# Designing a nanobody against an Acidobacteriota recombinase domain-containing protein

The target was a recombinase domain-containing protein from Acidobacteriota bacterium, possibly a single domain of it.

Target sequence: MHLVLARHYIENLREEVKKGMREKAEQGIFPSRPPLGYRNNKAERTIEINPDIASIVKRIFELYASGQYSLSELRRVIRAETGKTLSKAHLHTTLINPFYTGNFVWGGKLYRGTHPRIYQPGFIRTRAKRPAEPQ

Starting nanobody, numbered sequentially along the chain: QVQLVESGGGLVQAGGSLRLSCAASGFTSSMGGMHWYRQAPGKEREWVAAISWSGDFIHYADSVKGRFTISRDNAKNTVYLQMNSLKPEDTAVYYCNVIRITRDGSDEEYWGQGTQVTVSA

Co-folded model of the target and the binder:
């Protein structure tokens, strides 16, 4: 009997959390940890740019947009220039993340975000939006 | 072989300035980055500043922003760290680090021997 009641309580709690996250998303606020280059501002209940990490994100996009680097080469150059080690998968995810264009996906739906942009939407090149072909 | 030699360390009073140099010999690559790290006694080595080989990307640790300036002289294969407004907590051995990008993907990393910086109160 205690196990059945505890299970119902946990399930109700999960439904309230899901509802709260959807409500934040409807308000244009990403309801989870923001991606690389951003941080939560607890006092304002907003997402703000982390300037030091944002400079690295800008560098990632600039180098990739140049057309000179594969993802493997980009990872190595970023480590060499910044000391920051990012996996190829993390770089790929960063380069295609709509968060950097002012949007986000939550629950399969695209939302317009209220967060400040590291880049304007038209600045990110088409090459950076597509996943690398397997080879 | 690449060798890194740091110089310019010494004893200085708080509020003073020092200029560190890192001379790279045997370095022929045009790709990569150069870094300064520091290590105080009993503490882990901490990153301080970085400059890309081309000089077009520069980045600093929060603890040194506005006080330290990294630069390089490509003709001399030398990286500098101008340290102003020094504080006792800047006391450490300062290390030059170079990461060289190779075309075959076997990147190389080099460290200097270090130079002592001591900032007295």
């Amino acid at each position: 009997m205690h196990l059945v009641l505890a299970r119902h309580y946990i399930e109700n709690l999960r439904e309230e959390v899901k509802k709260g996250m959807r409500e934040k998303a409807e308000q244009g606020i990403f309801p989870s940890r923001p991606p690389l280059g951003y941080r939560n501002n607890k006092a304002e209940r907003t997402i703000e740019i982390n300037p030091d990490i944002a400079s690295i994100v800008k560098r990632i996009f600039e180098l990739y947009a140049s057309g000179q680097y594969s993802l493997s080469e980009l990872r190595r150059v970023i480590r060499a220039e910044t000391g920051k080690t990012l996996s190829k998968a993390h770089l790929h995810t960063t380069l295609i993340n709509p968060f950097y264009t002012g949007n986000f996906v939550w629950g399969g739906k695209l939302y317009r975000g209220t967060h400040p942009r590291i880049y304007q939407p038209g600045f990110i090149r088409t090459r950076a939006k597509r996943p690398a072909e397997p080879q | 072989q690449v060798q890194l030699v740091e110089s310019g360390g010494g004893l200085v009073q708080a509020g003073g300035s020092l200029r560190l140099s890192c001379a790279a010999s045997g370095f022929t690559s045009s790709m990569g980055g150069m870094h300064w790290y520091r290590q105080a006694p009993g503490k882990e080595r901490e990153w301080v500043a970085a400059i890309s080989w081309s000089g077009d990307f520069i980045h600093y640790a929060d603890s040194v922003k506005g006080r330290f300036t990294i630069s390089r002289d490509n003709a001399k294969n030398t990286v500098y760290l101008q340290m102003n407004s020094l504080k006792p907590e800047d006391t450490a051995v300062y290390y030059c680090n170079v990461i060289r990008i190779t075309r075959d993907g076997s990147d190389e990393e080099y460290w200097g021997q270090g130079t002592q910086v001591t900032v007295s109160a």

All structures and changes in binding were computed, and none was measured.

## The CDR loops and the target's helices

The first mutant combined S54T and G55V in CDR2 with D104G in CDR3, and was predicted to bind more weakly than the starting design. None of the original residues had a steady contact with the target, and the mutant could not be placed reliably, so contacts did not explain the loss. The starting design remained the reference, meaning the best design so far.

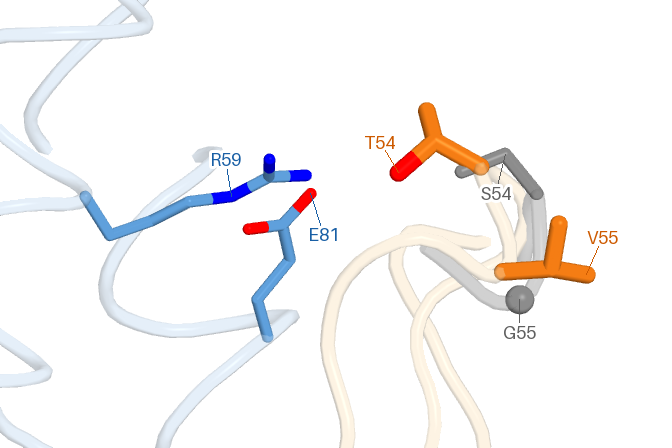
G55V and S54T are overlaid on the reference pose near target R59 and E81, with old side chains gray, new ones orange and target residues blue. Here and below, any dashes link polar atoms that lie close in one sampled model; the text goes by what most predictions agree on, which may be fewer bonds.

With G32K, F57V and I99Y, predicted affinity was far lower. Binder G32 had only grazed target A80 and E81, whereas F57 had rested on target R59 and T82, and I99 on target R79 and A80. No dependable pose emerged. Lost packing at 57 or crowding at 32 or 99 could have been responsible.

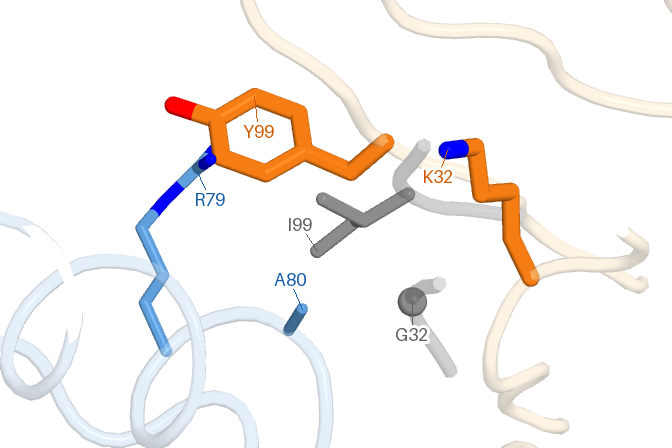
I99Y and G32K are overlaid on the reference pose beside target R79 and A80.

G33W, S52D and I101P together made the nanobody much less likely to bind, by the model, and left its position uncertain. Binder S52 had lain against target E81, where an aspartate might be repelled. Tryptophan may not have fitted where G33 brushed target A80, and proline may have distorted the loop that held I101 against target R76 and A80.

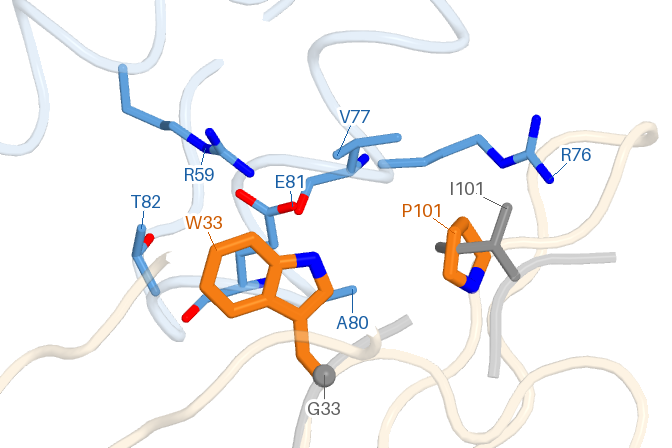
I101P and G33W are shown on the reference pose with target R76, V77, A80 and E81.

The pair F57D and G105Q was expected to hurt binding badly. The mutant had no trustworthy pose. Binder G105 had scarcely reached target R76, so the likelier cause was losing the F57 ring from target R59 and T82, despite the charge that aspartate offered the arginine.

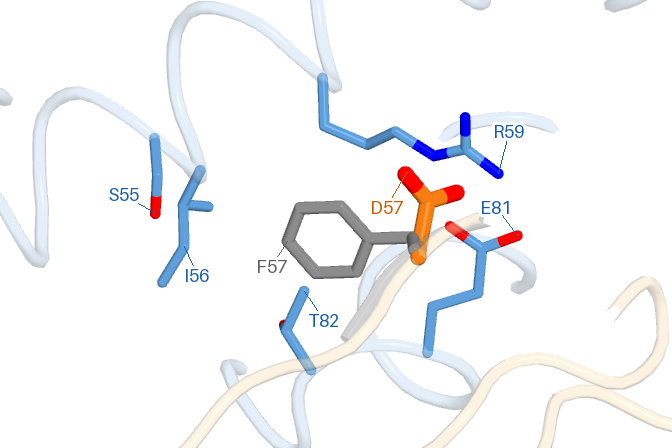
F57D is laid onto the reference pose near target I56, R59, E81 and T82.

A mutant carrying H35Y, I101F and D107Q underperformed severely in silico. In the reference, H35 of CDR1 hydrogen-bonded to the backbone of target A80 and touched target T82, while I101 and D107 engaged target R76 through packing and a salt bridge, respectively. Larger rings and a lost charge may have disrupted this arrangement, though there was no reliable complex to confirm it.

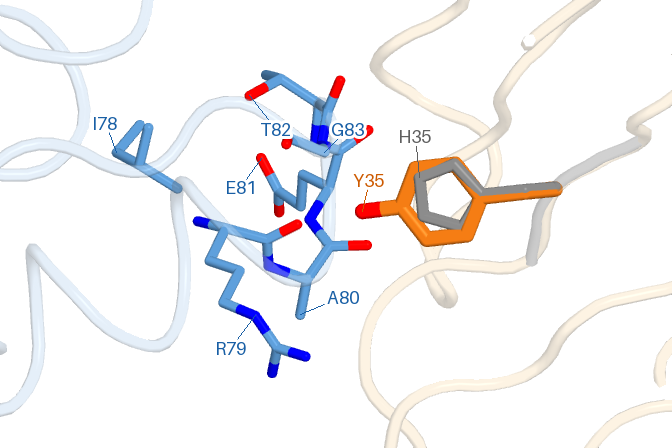
H35Y is placed on the reference pose beside the target stretch from I78 to G83.

## CDR2 and the surface around target D52 and R59

H59K with G105D left predicted affinity about the same. In CDR2, K59 kept the histidine's contacts with target D52 and I56 and added a salt bridge to D52. In CDR3, D105 formed a salt bridge to target R76, and I101 gained contact with target V77. Exposed charge pairs often barely repay the cost of shedding water, which may explain the lack of benefit. Neither edit was kept.

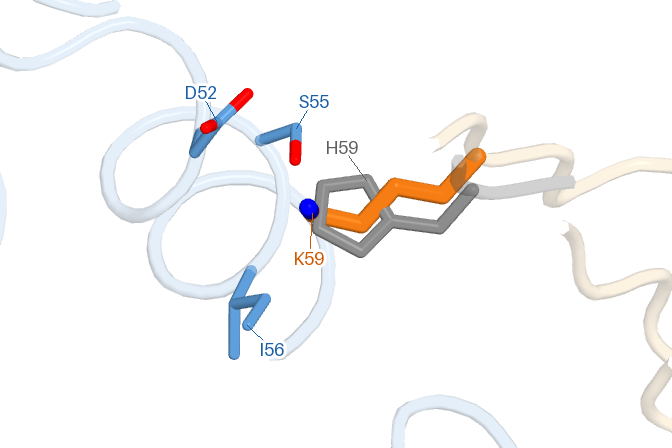
H59K is shown with target D52, S55 and I56.

The S52T and F57L mutant was predicted to bind about as tightly as the reference. Binder T52 still lay against target E81, and L57 held target R59 but lost T82. Elsewhere, binder H59 reached target T82 and framework W47 met target K84. An aromatic ring at 57 thus seemed dispensable, but the reference stayed unchanged.

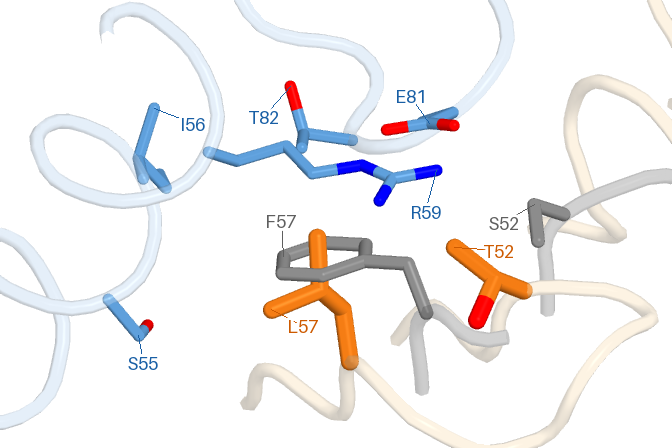
F57L and S52T appear beside target R59, E81 and T82.

Predicted affinity was far lower with F57H and D107F, and the model could not settle on a pose. Histidine put a more polar ring where F57 had met target R59 and T82, and phenylalanine could not replace the salt bridge from D107 to target R76. Either change could have caused the drop.

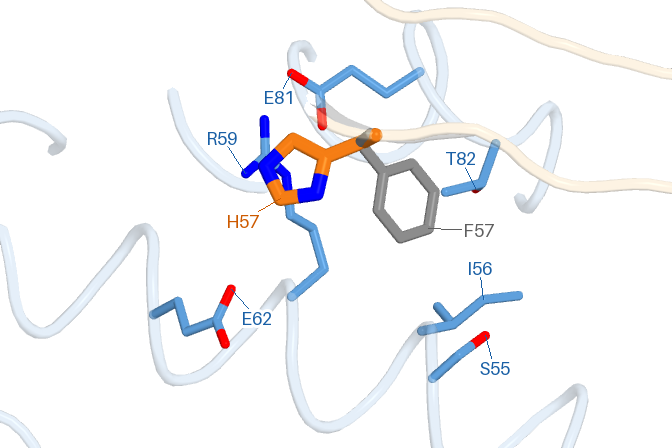
F57H is overlaid on the reference pose near target I56, R59, E81 and T82.

## CDR1 and the patch around target V77

Combining G32W, F57L and I101V gave a mutant predicted to bind more tightly, which became the reference. Where glycine had only skimmed target A80 and E81, W32 lay against target L63, Y69, V77, A80, E81 and R130. Binder L57 contacted target R59 and E81 rather than R59 and T82, and V101 contacted target R76 and V77 rather than R76 and A80.

The pose shifted, bringing binder A50 and H59 onto target T82 and ending a like-charge approach between binder D62 and target D52. Covering a largely hydrophobic patch with tryptophan plausibly contributed, although the edits were not separated.

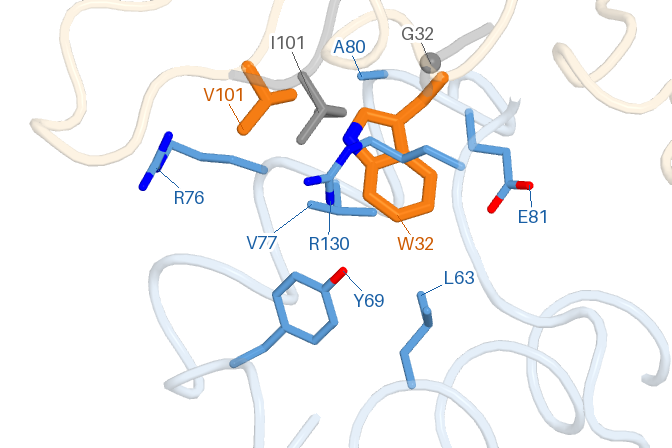
G32W and I101V are shown near target L63, Y69, R76 and V77, with the old binder laid onto the new pose.

F27V, W32I and T102D were together expected to hurt binding greatly. Binder position 27 had no steady contact before or after, and 102 kept its backbone hydrogen bond to target R76. I32 retained target V77, A80 and E81 but lost L63, Y69 and R130, suggesting that a hydrophobic side chain also needed reach here. A new hydrogen bond from binder R103 to the backbone of target Q68 did not rescue the mutant.

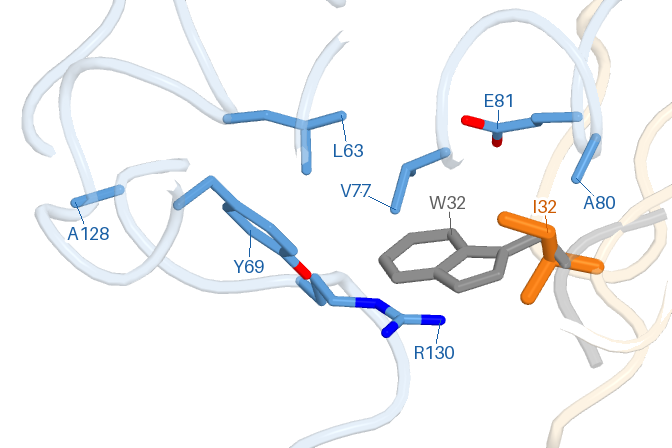
W32I is shown among target L63, Y69, V77, A80, E81 and R130.

## The CDR2 turn and the flanks of CDR3

S54T and G55V, now made on the W32-containing reference, outperformed it in silico and were carried forward. Binder T54 lightly touched target R59, as serine had, and also E81. V55 leaned on target R59, where glycine had made no steady contact.

Nearby, binder S52 gained a hydrogen bond to target E81, and L57 reached target T82. Binder D56 lost both its salt bridge to target R59 and its unfavorable closeness to target E81. Added packing and eased repulsion may have outweighed the lost bridge.

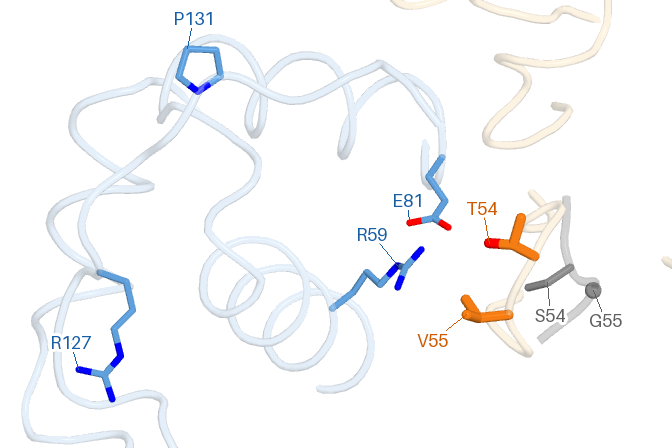
S54T and G55V appear with target R59, E81, R127 and P131.

With I99V and E109K, the nanobody was predicted to bind far more weakly and could not be positioned with confidence. Binder E109 had formed a salt bridge with target R79, so lysine probably turned attraction into repulsion. Shortening I99 may also have loosened packing around target A80.

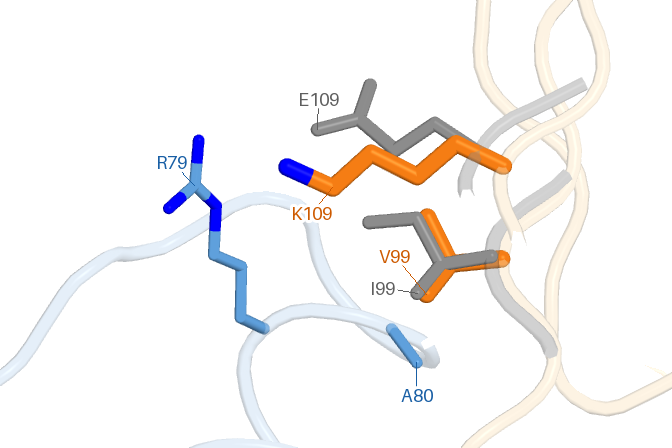
I99V and E109K are shown beside target R79 and A80.

Predicted affinity was higher with I58T and D104G, and this mutant became the reference. Neither original residue had a steady contact; afterward, T58 just brushed target S55 and G104 still had none. Binder W47, L57 and K65 gained packing on target G83, I56 and D52, respectively, while H35 lost target T82 and L57 lost target E81. Any benefit was probably indirect, perhaps through loop shape.

All three edits of the first mutant were now in the reference, so their predicted effect depended on the surrounding sequence.

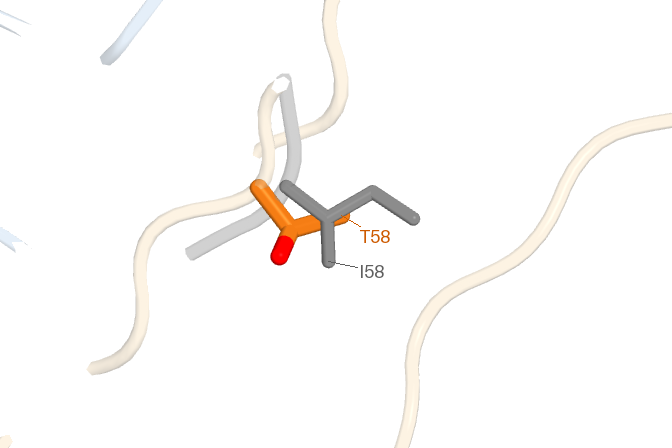
I58T is shown with no target residue close enough to draw.

## Side chains facing target I56 and V77

L57V with V101M made binding much less likely, by the model, and gave no reliable pose. Binder L57 had spanned target S55, I56, R59 and T82, and V101 had sat against target V77. Valine may have been too short at 57, or methionine too long at 101.

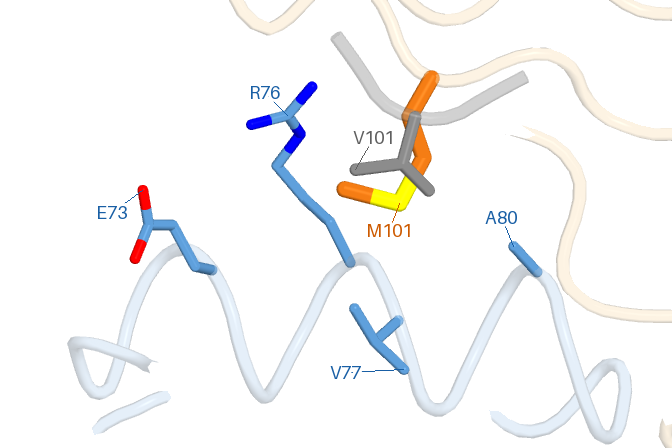
V101M appears near target E73, R76, V77 and A80.

W32G and L57F, both returns to starting residues, underperformed the reference by a wide margin in silico. Binder F57 touched the same target residues as leucine. G32, however, lost target L63, Y69, V77 and A80 and only grazed E81. Since phenylalanine and leucine had seemed interchangeable earlier, losing tryptophan was the likelier cause.

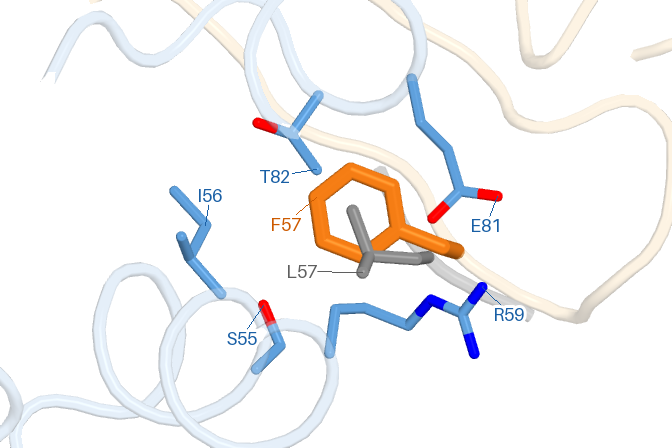
L57F is shown with target S55, I56, R59, E81 and T82.

## The interface as a whole

The best design carried G32W, S54T, G55V, F57L, I58T, I101V and D104G. It was predicted to bind far more tightly than the starting nanobody, with a confidently modelled interface.

Final sequence: QVQLVESGGGLVQAGGSLRLSCAASGFTSSMWGMHWYRQAPGKEREWVAAISWTVDLTHYADSVKGRFTISRDNAKNTVYLQMNSLKPEDTAVYYCNVIRVTRGGSDEEYWGQGTQVTVSA

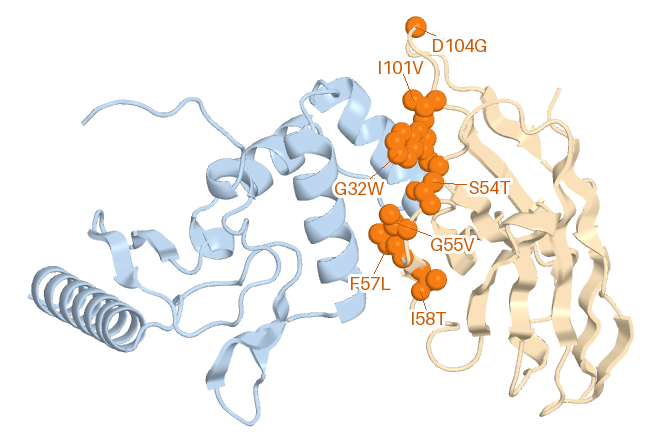
The final complex is shown with the target pale blue, the binder pale orange and side chains that differ from the start as orange spheres.

The predictions favored a large aromatic side chain at binder position 32, with tryptophan covering target L63, Y69, V77, A80 and E81. In CDR2, they favored hydrophobic V55 and L57 against target R59, alongside small hydrogen-bonding residues: S52 for target E81 and T54 for target R59. Aliphatic I99 and V101 suited target A80 and V77.

Polar contacts completed the modelled interface. Binder H35 bonded to the backbone of target A80, and the backbone of binder T102 to target R76. Acidic D107 and E109 paired with target R76 and R79, and framework K65 with target D52.

The predictions disfavored mutants that shrank W32, put valine or a polar residue at 57, removed the negative charge at 107 or 109, or placed proline or a larger side chain at 101. Each of these came with other edits, so the individual cautions remain inferences.